# Mutating an antibody Fv against a DUF4258 protein

The target was a DUF4258 domain-containing protein from Acidithiobacillus.

Target sequence: MDLTLTEHAAFAVQRRGIKVEWIEAAILTPDKTEVRDGKQSFLKCHGERGKMLRVVTREDNHHHVITVYFDRRASC

Starting Fv, numbered sequentially along each chain: VH: QVQLVQSGAEVKKPGASVKVSCKAFGYTFTDNVIHWVRQAPGQGLEWVGWIFPRFGETKYAQKFQGRVTMTRDTSISTAYMELSRLRSDDTAVYYCARNNPRYSYGAFDVWGQGTMVTVSS VL: DIQMTQSPSSVSASVGDRVTIACRASQDIEDDLNWYQQRPGKAPQLLIYAADKLQSGVPSRFSGSGSGTDFTLTINSLQPEDFATYYCQQFSEPPSTFGGGTKLEIK

Here is the predicted structure of the unmutated complex.
Amino acid sequence: MDLTLTEHAAFAVQRRGIKVEWIEAAILTPDKTEVRDGKQSFLKCHGERGKMLRVVTREDNHHHVITVYFDRRASC
Amino acid sequence: QVQLVQSGAEVKKPGASVKVSCKAFGYTFTDNVIHWVRQAPGQGLEWVGWIFPRFGETKYAQKFQGRVTMTRDTSISTAYMELSRLRSDDTAVYYCARNNPRYSYGAFDVWGQGTMVTVSS
Amino acid sequence: DIQMTQSPSSVSASVGDRVTIACRASQDIEDDLNWYQQRPGKAPQLLIYAADKLQSGVPSRFSGSGSGTDFTLTINSLQPEDFATYYCQQFSEPPSTFGGGTKLEIK
């Protein structure tokens, strides 16, 4: 998958120890998706961490990653 | 086995440029961020910037913006830092360092041996 | 930018002593705080990540504590190889920043 990460997303990946393959899996096979304020979210339960990974992209380009994080408000 | 190996010491005149290389061994180069940190003689650590090799994305400290360029060649697992318009206060040891791939939270778990860059008139 | 203030700037101690080194952040950084050891003439080495997690291969006499703005590195029963300079680093917000360092010298 040919992704583009913003500076913010690339920093978040480092801060949170998020692997690029986890981002790809969330976009390709999400458990849940949301659209709000021109942004697309892909949510996937991450069994290794036991938490919901949220990948936020542009709505018009799902390969443009704006941010990523483990969303404590979303339950697996 | 995981290792970063840097290019050798450089002596430069003010106004010149220097390009330091950092070759990675023993891990997947493209999946880990490379940071550059410098240390002037007798001084502390100063962050210069980072490059994410898979994406080519970079971020530079504001004081180096416009003078530093970070690049990489993924075919040889090598990152580069080029600093232009050198001044005497750029004299330092320049380190490359890897973001920890386990539970790093931004920690730098592997460092290169350092490259001394001396800028003298 | 987040300023990291280390104290003391230097400390003299003897083998066997217990030493604590402080690091304070100018704003809340949660536990996004790392500690490095730098022996003279060598590259820094990671000791502690995420405020209190010991890097693989680091002796258990090293420990970290704190969260938010105030952090401590503790070295129990100093050994000769522990005389070095210690740096804290935040990785909560860009740009990542280091403390000014604490030099630990033999008395």

All structures and binding outcomes described here were computed rather than measured.

## Design 1: Heavy-chain Y103W, light-chain D32N

Heavy-chain Y103W with light-chain D32N lowered predicted affinity relative to the starting sequence, which remained the parent. Light-chain Asp32 had packed against target Arg15 and formed a salt bridge with it, whereas heavy-chain Tyr103 had no consistent contact. The mutant could not be placed reliably. Losing the negative charge was a plausible cause, although the two mutations were not separated.

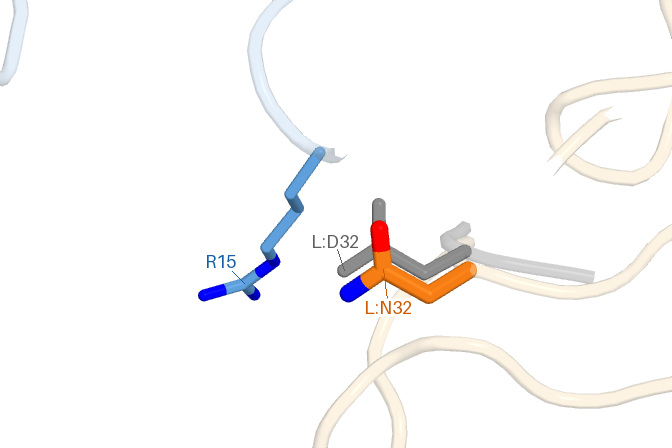
Light-chain D32N overlaid on the parent pose near target Arg15, with the old side chain gray, the new one orange and the target blue. The close-ups each come from a single predicted structure, whose polar contacts are dashed; the description keeps to bonds found in a majority of the models.

## Design 2: Heavy-chain H35L

Heavy-chain H35L was predicted to be harmful and was dropped. Heavy-chain His35 had hydrogen-bonded to target Gln14. A leucine side chain cannot make that bond, which may explain why no dependable binding geometry emerged.

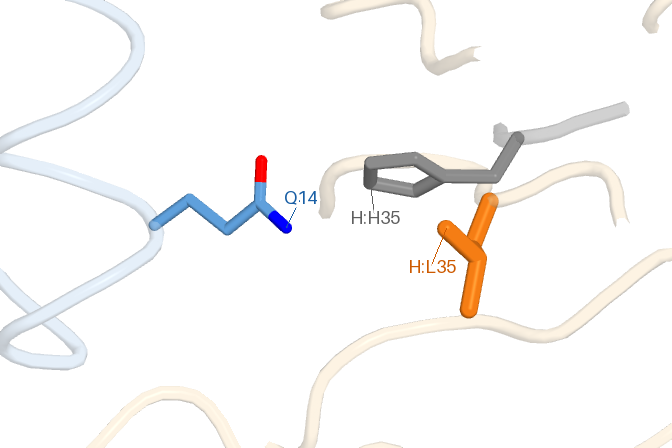
Heavy-chain H35L beside target Gln14.

## Design 3: Heavy-chain E57N, light-chain S92Y

With heavy-chain E57N and light-chain S92Y, the modelled interface improved, and both entered the parent sequence. Heavy-chain Glu57 had pressed against target Glu7, bringing two negative charges together. The neutral asparagine instead hydrogen-bonded to the backbone of target Leu5.

Light-chain Ser92 had only grazed target Phe11 and Arg15, while the larger tyrosine rested against Arg15. Heavy-chain Phe52 also gained contact with target Val20. Relieved repulsion and fuller packing could each have contributed.

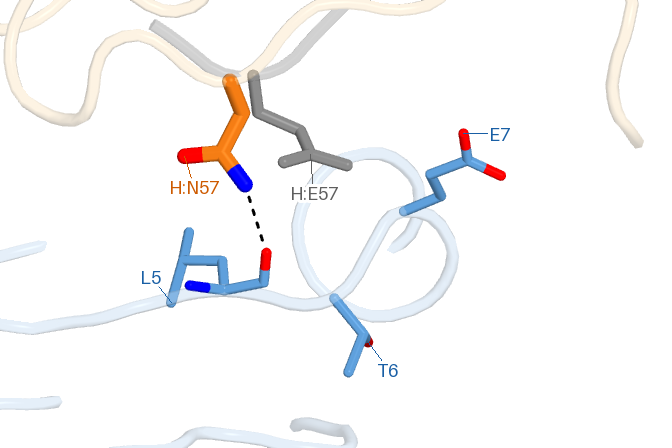
Heavy-chain E57N near target Leu5, Thr6 and Glu7.

## Design 4: Heavy-chain N99Q

Computed binding went down sharply with heavy-chain N99Q, so the parent sequence stood. Asn99, in the heavy-chain CDR-H3 loop, had packed against target Gln14. Glutamine keeps the amide but adds a methylene group. The mutant had no reliable placement, suggesting little room for extra length.

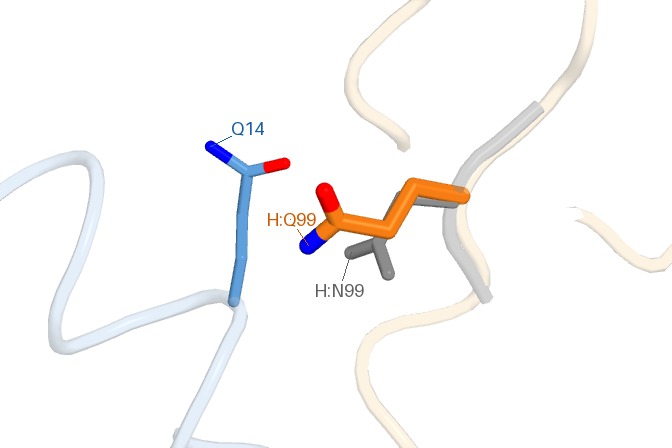
Heavy-chain N99Q overlaid on the parent pose beside target Gln14.

## Design 5: Light-chain F91Y

Light-chain F91Y was predicted to destabilize the complex greatly and was not kept. Light-chain Phe91 had lain against target Phe11, Gln14 and Arg15. Tyrosine adds only a hydroxyl, which may have been hard to accommodate there, although the mutant's geometry was too uncertain to show this.

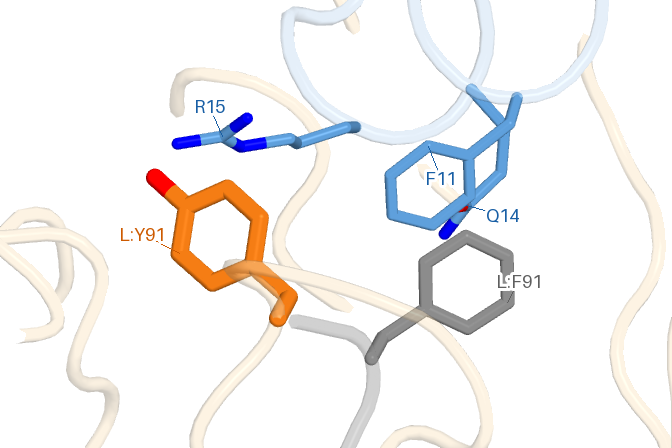
Light-chain F91Y among target Phe11, Gln14 and Arg15.

## Design 6: Heavy-chain F55L and T58I

Predicted affinity was lower with heavy-chain F55L and T58I, and the pair was set aside. Heavy-chain Leu55 touched the same hydrophobic target residues as the phenylalanine had: Leu3, Leu5 and Val20. Heavy-chain position 58 made no lasting contact in either form. The contacts therefore did not explain the decline, though leucine may have covered the patch less fully.

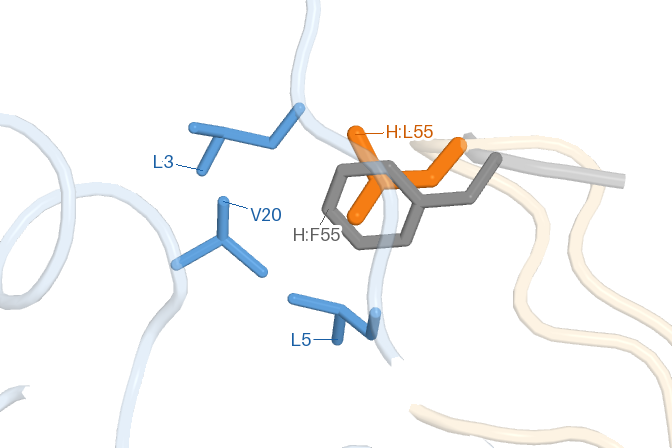
Heavy-chain F55L against target Leu3, Leu5 and Val20.

## Design 7: Heavy-chain N57G and G106N

Under heavy-chain N57G and G106N, the modelled interface deteriorated, and neither was retained. Heavy-chain Gly57 lacked the hydrogen bond to target Leu5 and merely brushed Glu7 and Phe11. Heavy-chain Gly106 had bonded backbone to backbone with target Gln14, whereas asparagine bonded to the backbone of Arg15. The Fv also sat differently on the target, so the effect could not be assigned to one bond.

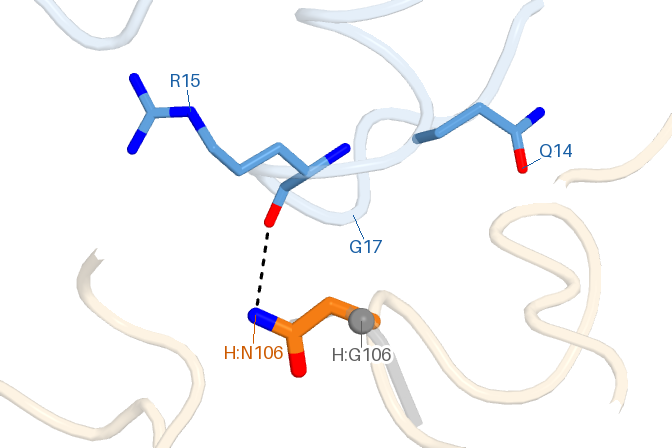
Heavy-chain G106N near target Gln14, Arg15 and Gly17, with the parent overlaid on the new pose.

## Design 8: Heavy-chain F52L

Heavy-chain F52L gave much lower predicted affinity and was discarded. Heavy-chain Phe52 had contacted target Leu5, Val13 and Val20, but the mutant yielded no trustworthy arrangement. Because leucine is also hydrophobic, the ring's size and flat shape probably mattered.

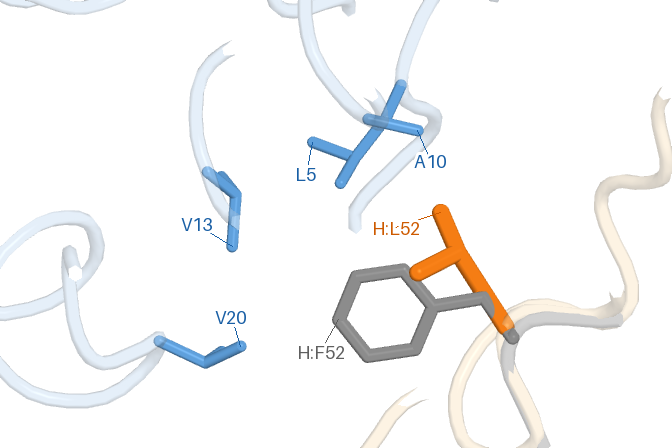
Heavy-chain F52L overlaid on the parent pose near target Leu5, Ala10, Val13 and Val20.

## Design 9: Heavy-chain W50Y and F55H

Together, heavy-chain W50Y and F55H were predicted to be very harmful, leaving the parent sequence unchanged. Heavy-chain Trp50 had covered target Ala10, and heavy-chain Phe55 had covered target Leu3, Leu5 and Val20. The mutant could not be positioned with confidence. A smaller ring at 50, a more polar ring at 55, or both may have disrupted this nonpolar packing.

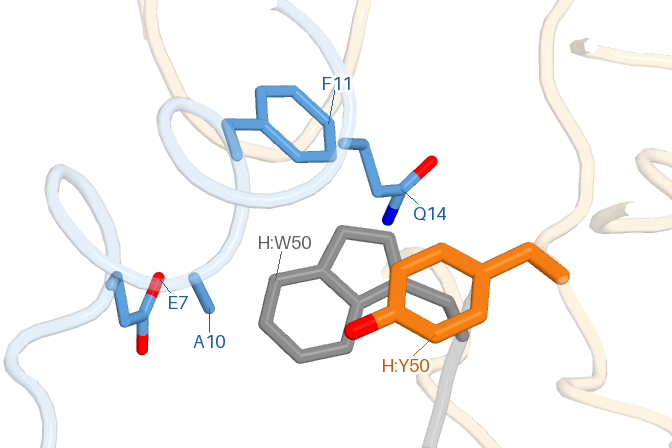
Heavy-chain W50Y near target Glu7, Ala10, Phe11 and Gln14.

## Design 10: Light-chain Q55H and F91Y

Light-chain Q55H and F91Y sent computed binding steeply down and were rejected. Light-chain Gln55 had no consistent target contact, unlike Phe91, which had met target Phe11, Gln14 and Arg15. The mutant's placement was uncertain. F91Y alone had behaved similarly in design 5, so it probably sufficed to explain the loss.

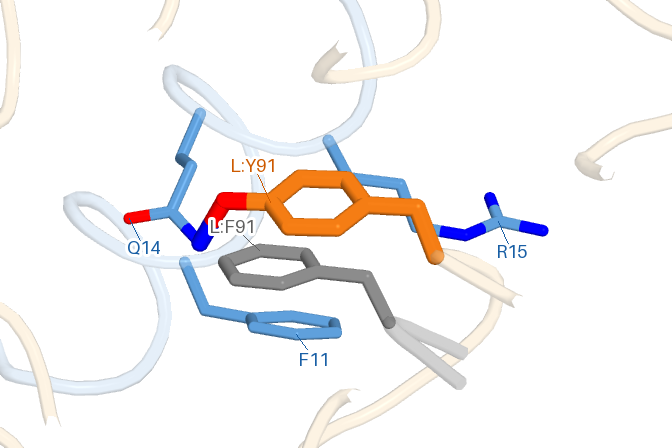
Light-chain F91Y beside target Phe11, Gln14 and Arg15.

## Design 11: Heavy-chain T58I and R102D

Heavy-chain T58I and R102D were predicted to stabilize the complex greatly, and both joined the parent sequence. Heavy-chain Arg102 had placed a positive charge near target Lys19, and aspartate turned that repulsion into a salt bridge. Heavy-chain position 58 again made no steady contact before or after. The charge reversal was thus the likelier explanation, although it was not tested alone.

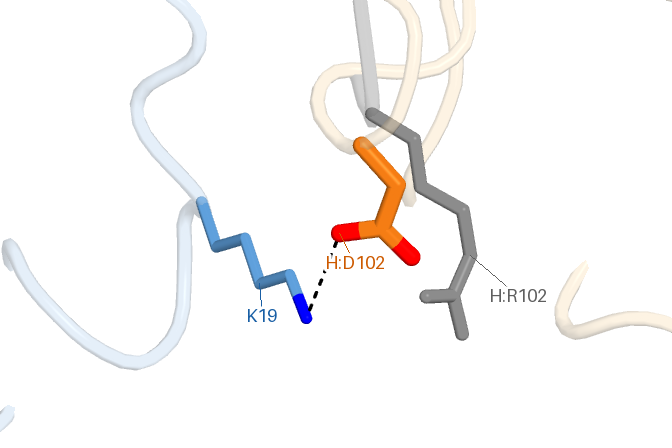
Heavy-chain R102D beside target Lys19.

## Design 12: Light-chain D32Y and F91Y

Combining light-chain D32Y and F91Y lowered predicted affinity, so neither was carried forward. Light-chain Tyr32 still packed against target Arg15 but could not form the aspartate's salt bridge, and the bridge from light-chain Glu30 disappeared too. Light-chain Tyr91 kept the phenylalanine's packing partners and added a hydrogen bond to target Gln14. Tyrosine could therefore fit at 91 in this setting, but its bond apparently did not offset the lost charge pairing.

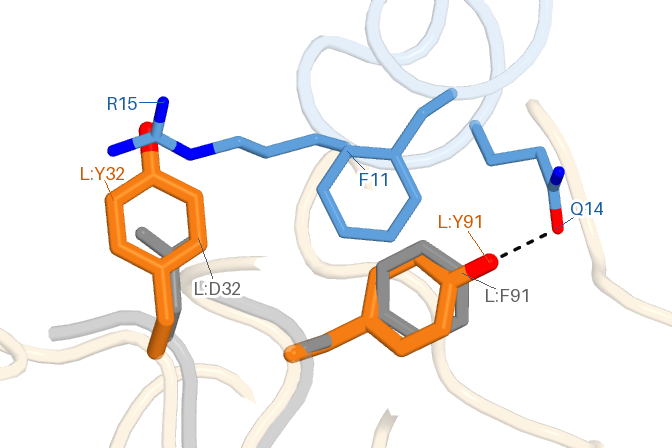
Light-chain F91Y and D32Y near target Phe11, Gln14 and Arg15.

## Design 13: Heavy-chain P101V and G106Y

After heavy-chain P101V and G106Y, the modelled interface deteriorated severely, and the parent sequence was kept. Heavy-chain Pro101 had rested on target Gly17 and Lys19, whereas valine scarcely reached Lys19. Heavy-chain Tyr106 packed against target Arg15 but lacked glycine's backbone bond to Gln14.

Heavy-chain Asp31 gained contact with target Val20, while heavy-chain Asp102 lost its salt bridge to target Lys19. Proline restricts a backbone and glycine permits tight turns, so replacing both may have reshaped CDR-H3.

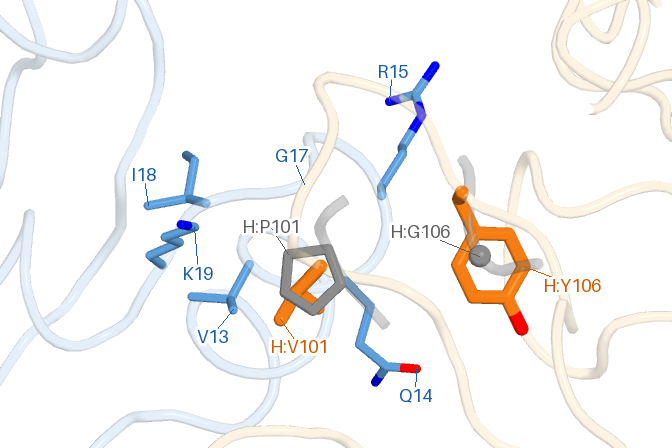
Heavy-chain G106Y and P101V along target residues Val13 to Lys19.

## Design 14: Light-chain P94L

Computed binding went up with light-chain P94L, which entered the parent sequence. Both proline and leucine packed against target Phe11, and elsewhere heavy-chain Arg54 lost contact with target Val20. These contacts left the gain unexplained, although leucine may have fitted the aromatic ring more closely.

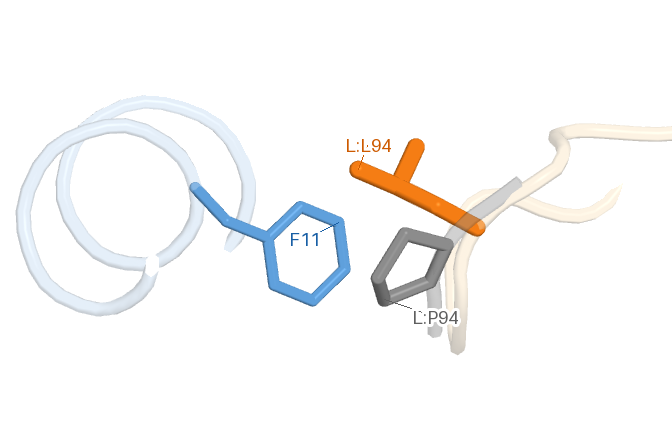
Light-chain P94L against target Phe11.

## Design 15: Light-chain E30L

Light-chain E30L left predicted affinity essentially unchanged and was not adopted. Light-chain Glu30 had formed a salt bridge with target Arg15, which leucine only skimmed. Heavy-chain Tyr105 also lost its backbone hydrogen bond to that arginine. These interactions appeared dispensable, perhaps because light-chain Asp32 still supplied a countercharge.

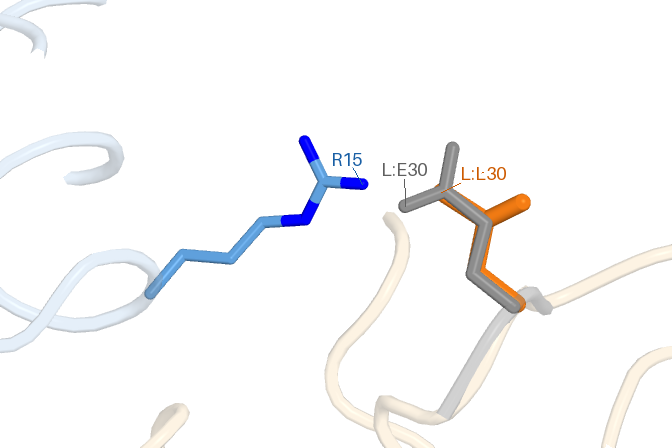
Light-chain E30L beside target Arg15.

## What the predictions favored

Design 14 was the best overall, with far higher predicted affinity than the start and a confidently modelled interface. It carried heavy-chain E57N, T58I and R102D, and light-chain S92Y and P94L.

Final sequence: VH: QVQLVQSGAEVKKPGASVKVSCKAFGYTFTDNVIHWVRQAPGQGLEWVGWIFPRFGNIKYAQKFQGRVTMTRDTSISTAYMELSRLRSDDTAVYYCARNNPDYSYGAFDVWGQGTMVTVSS VL: DIQMTQSPSSVSASVGDRVTIACRASQDIEDDLNWYQQRPGKAPQLLIYAADKLQSGVPSRFSGSGSGTDFTLTINSLQPEDFATYYCQQFYELPSTFGGGTKLEIK

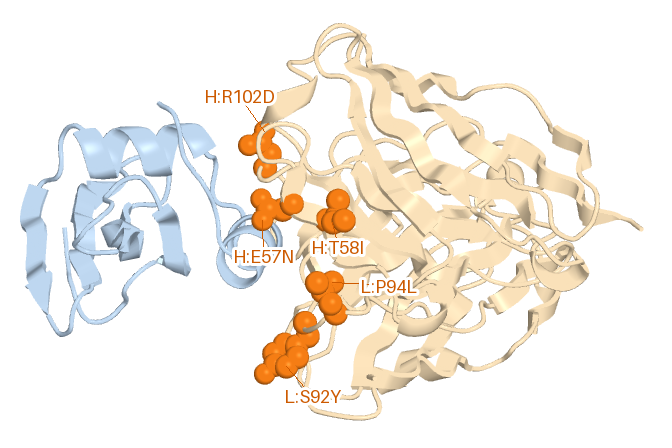
The final complex, with the target pale blue, the Fv pale orange and side chains differing from the start as orange spheres.

The predictions favored charges matched to the target: aspartate at heavy-chain 102 opposite Lys19, aspartate at light-chain 32 opposite Arg15, and neutral asparagine at heavy-chain 57 near Glu7. Each preference was inferred from paired mutations. The acid at light-chain 30 appeared optional.

For packing, they favored aromatic heavy-chain Trp50, Phe52 and Phe55 over the nonpolar target surface formed by Leu3, Leu5, Ala10, Val13 and Val20. Light-chain Phe91 and Leu94 suited target Phe11, with light-chain Tyr92 against target Arg15.

The surroundings of target Gln14 appeared especially exacting, favoring a hydrogen-bonding histidine at heavy-chain 35, a short amide at 99 and glycine at 106, with Pro101 retained in the same CDR-H3 loop. On these predictions, a binder should avoid like charges facing target Glu7 or Lys19, smaller or more polar residues over the nonpolar patch, and added bulk around Gln14.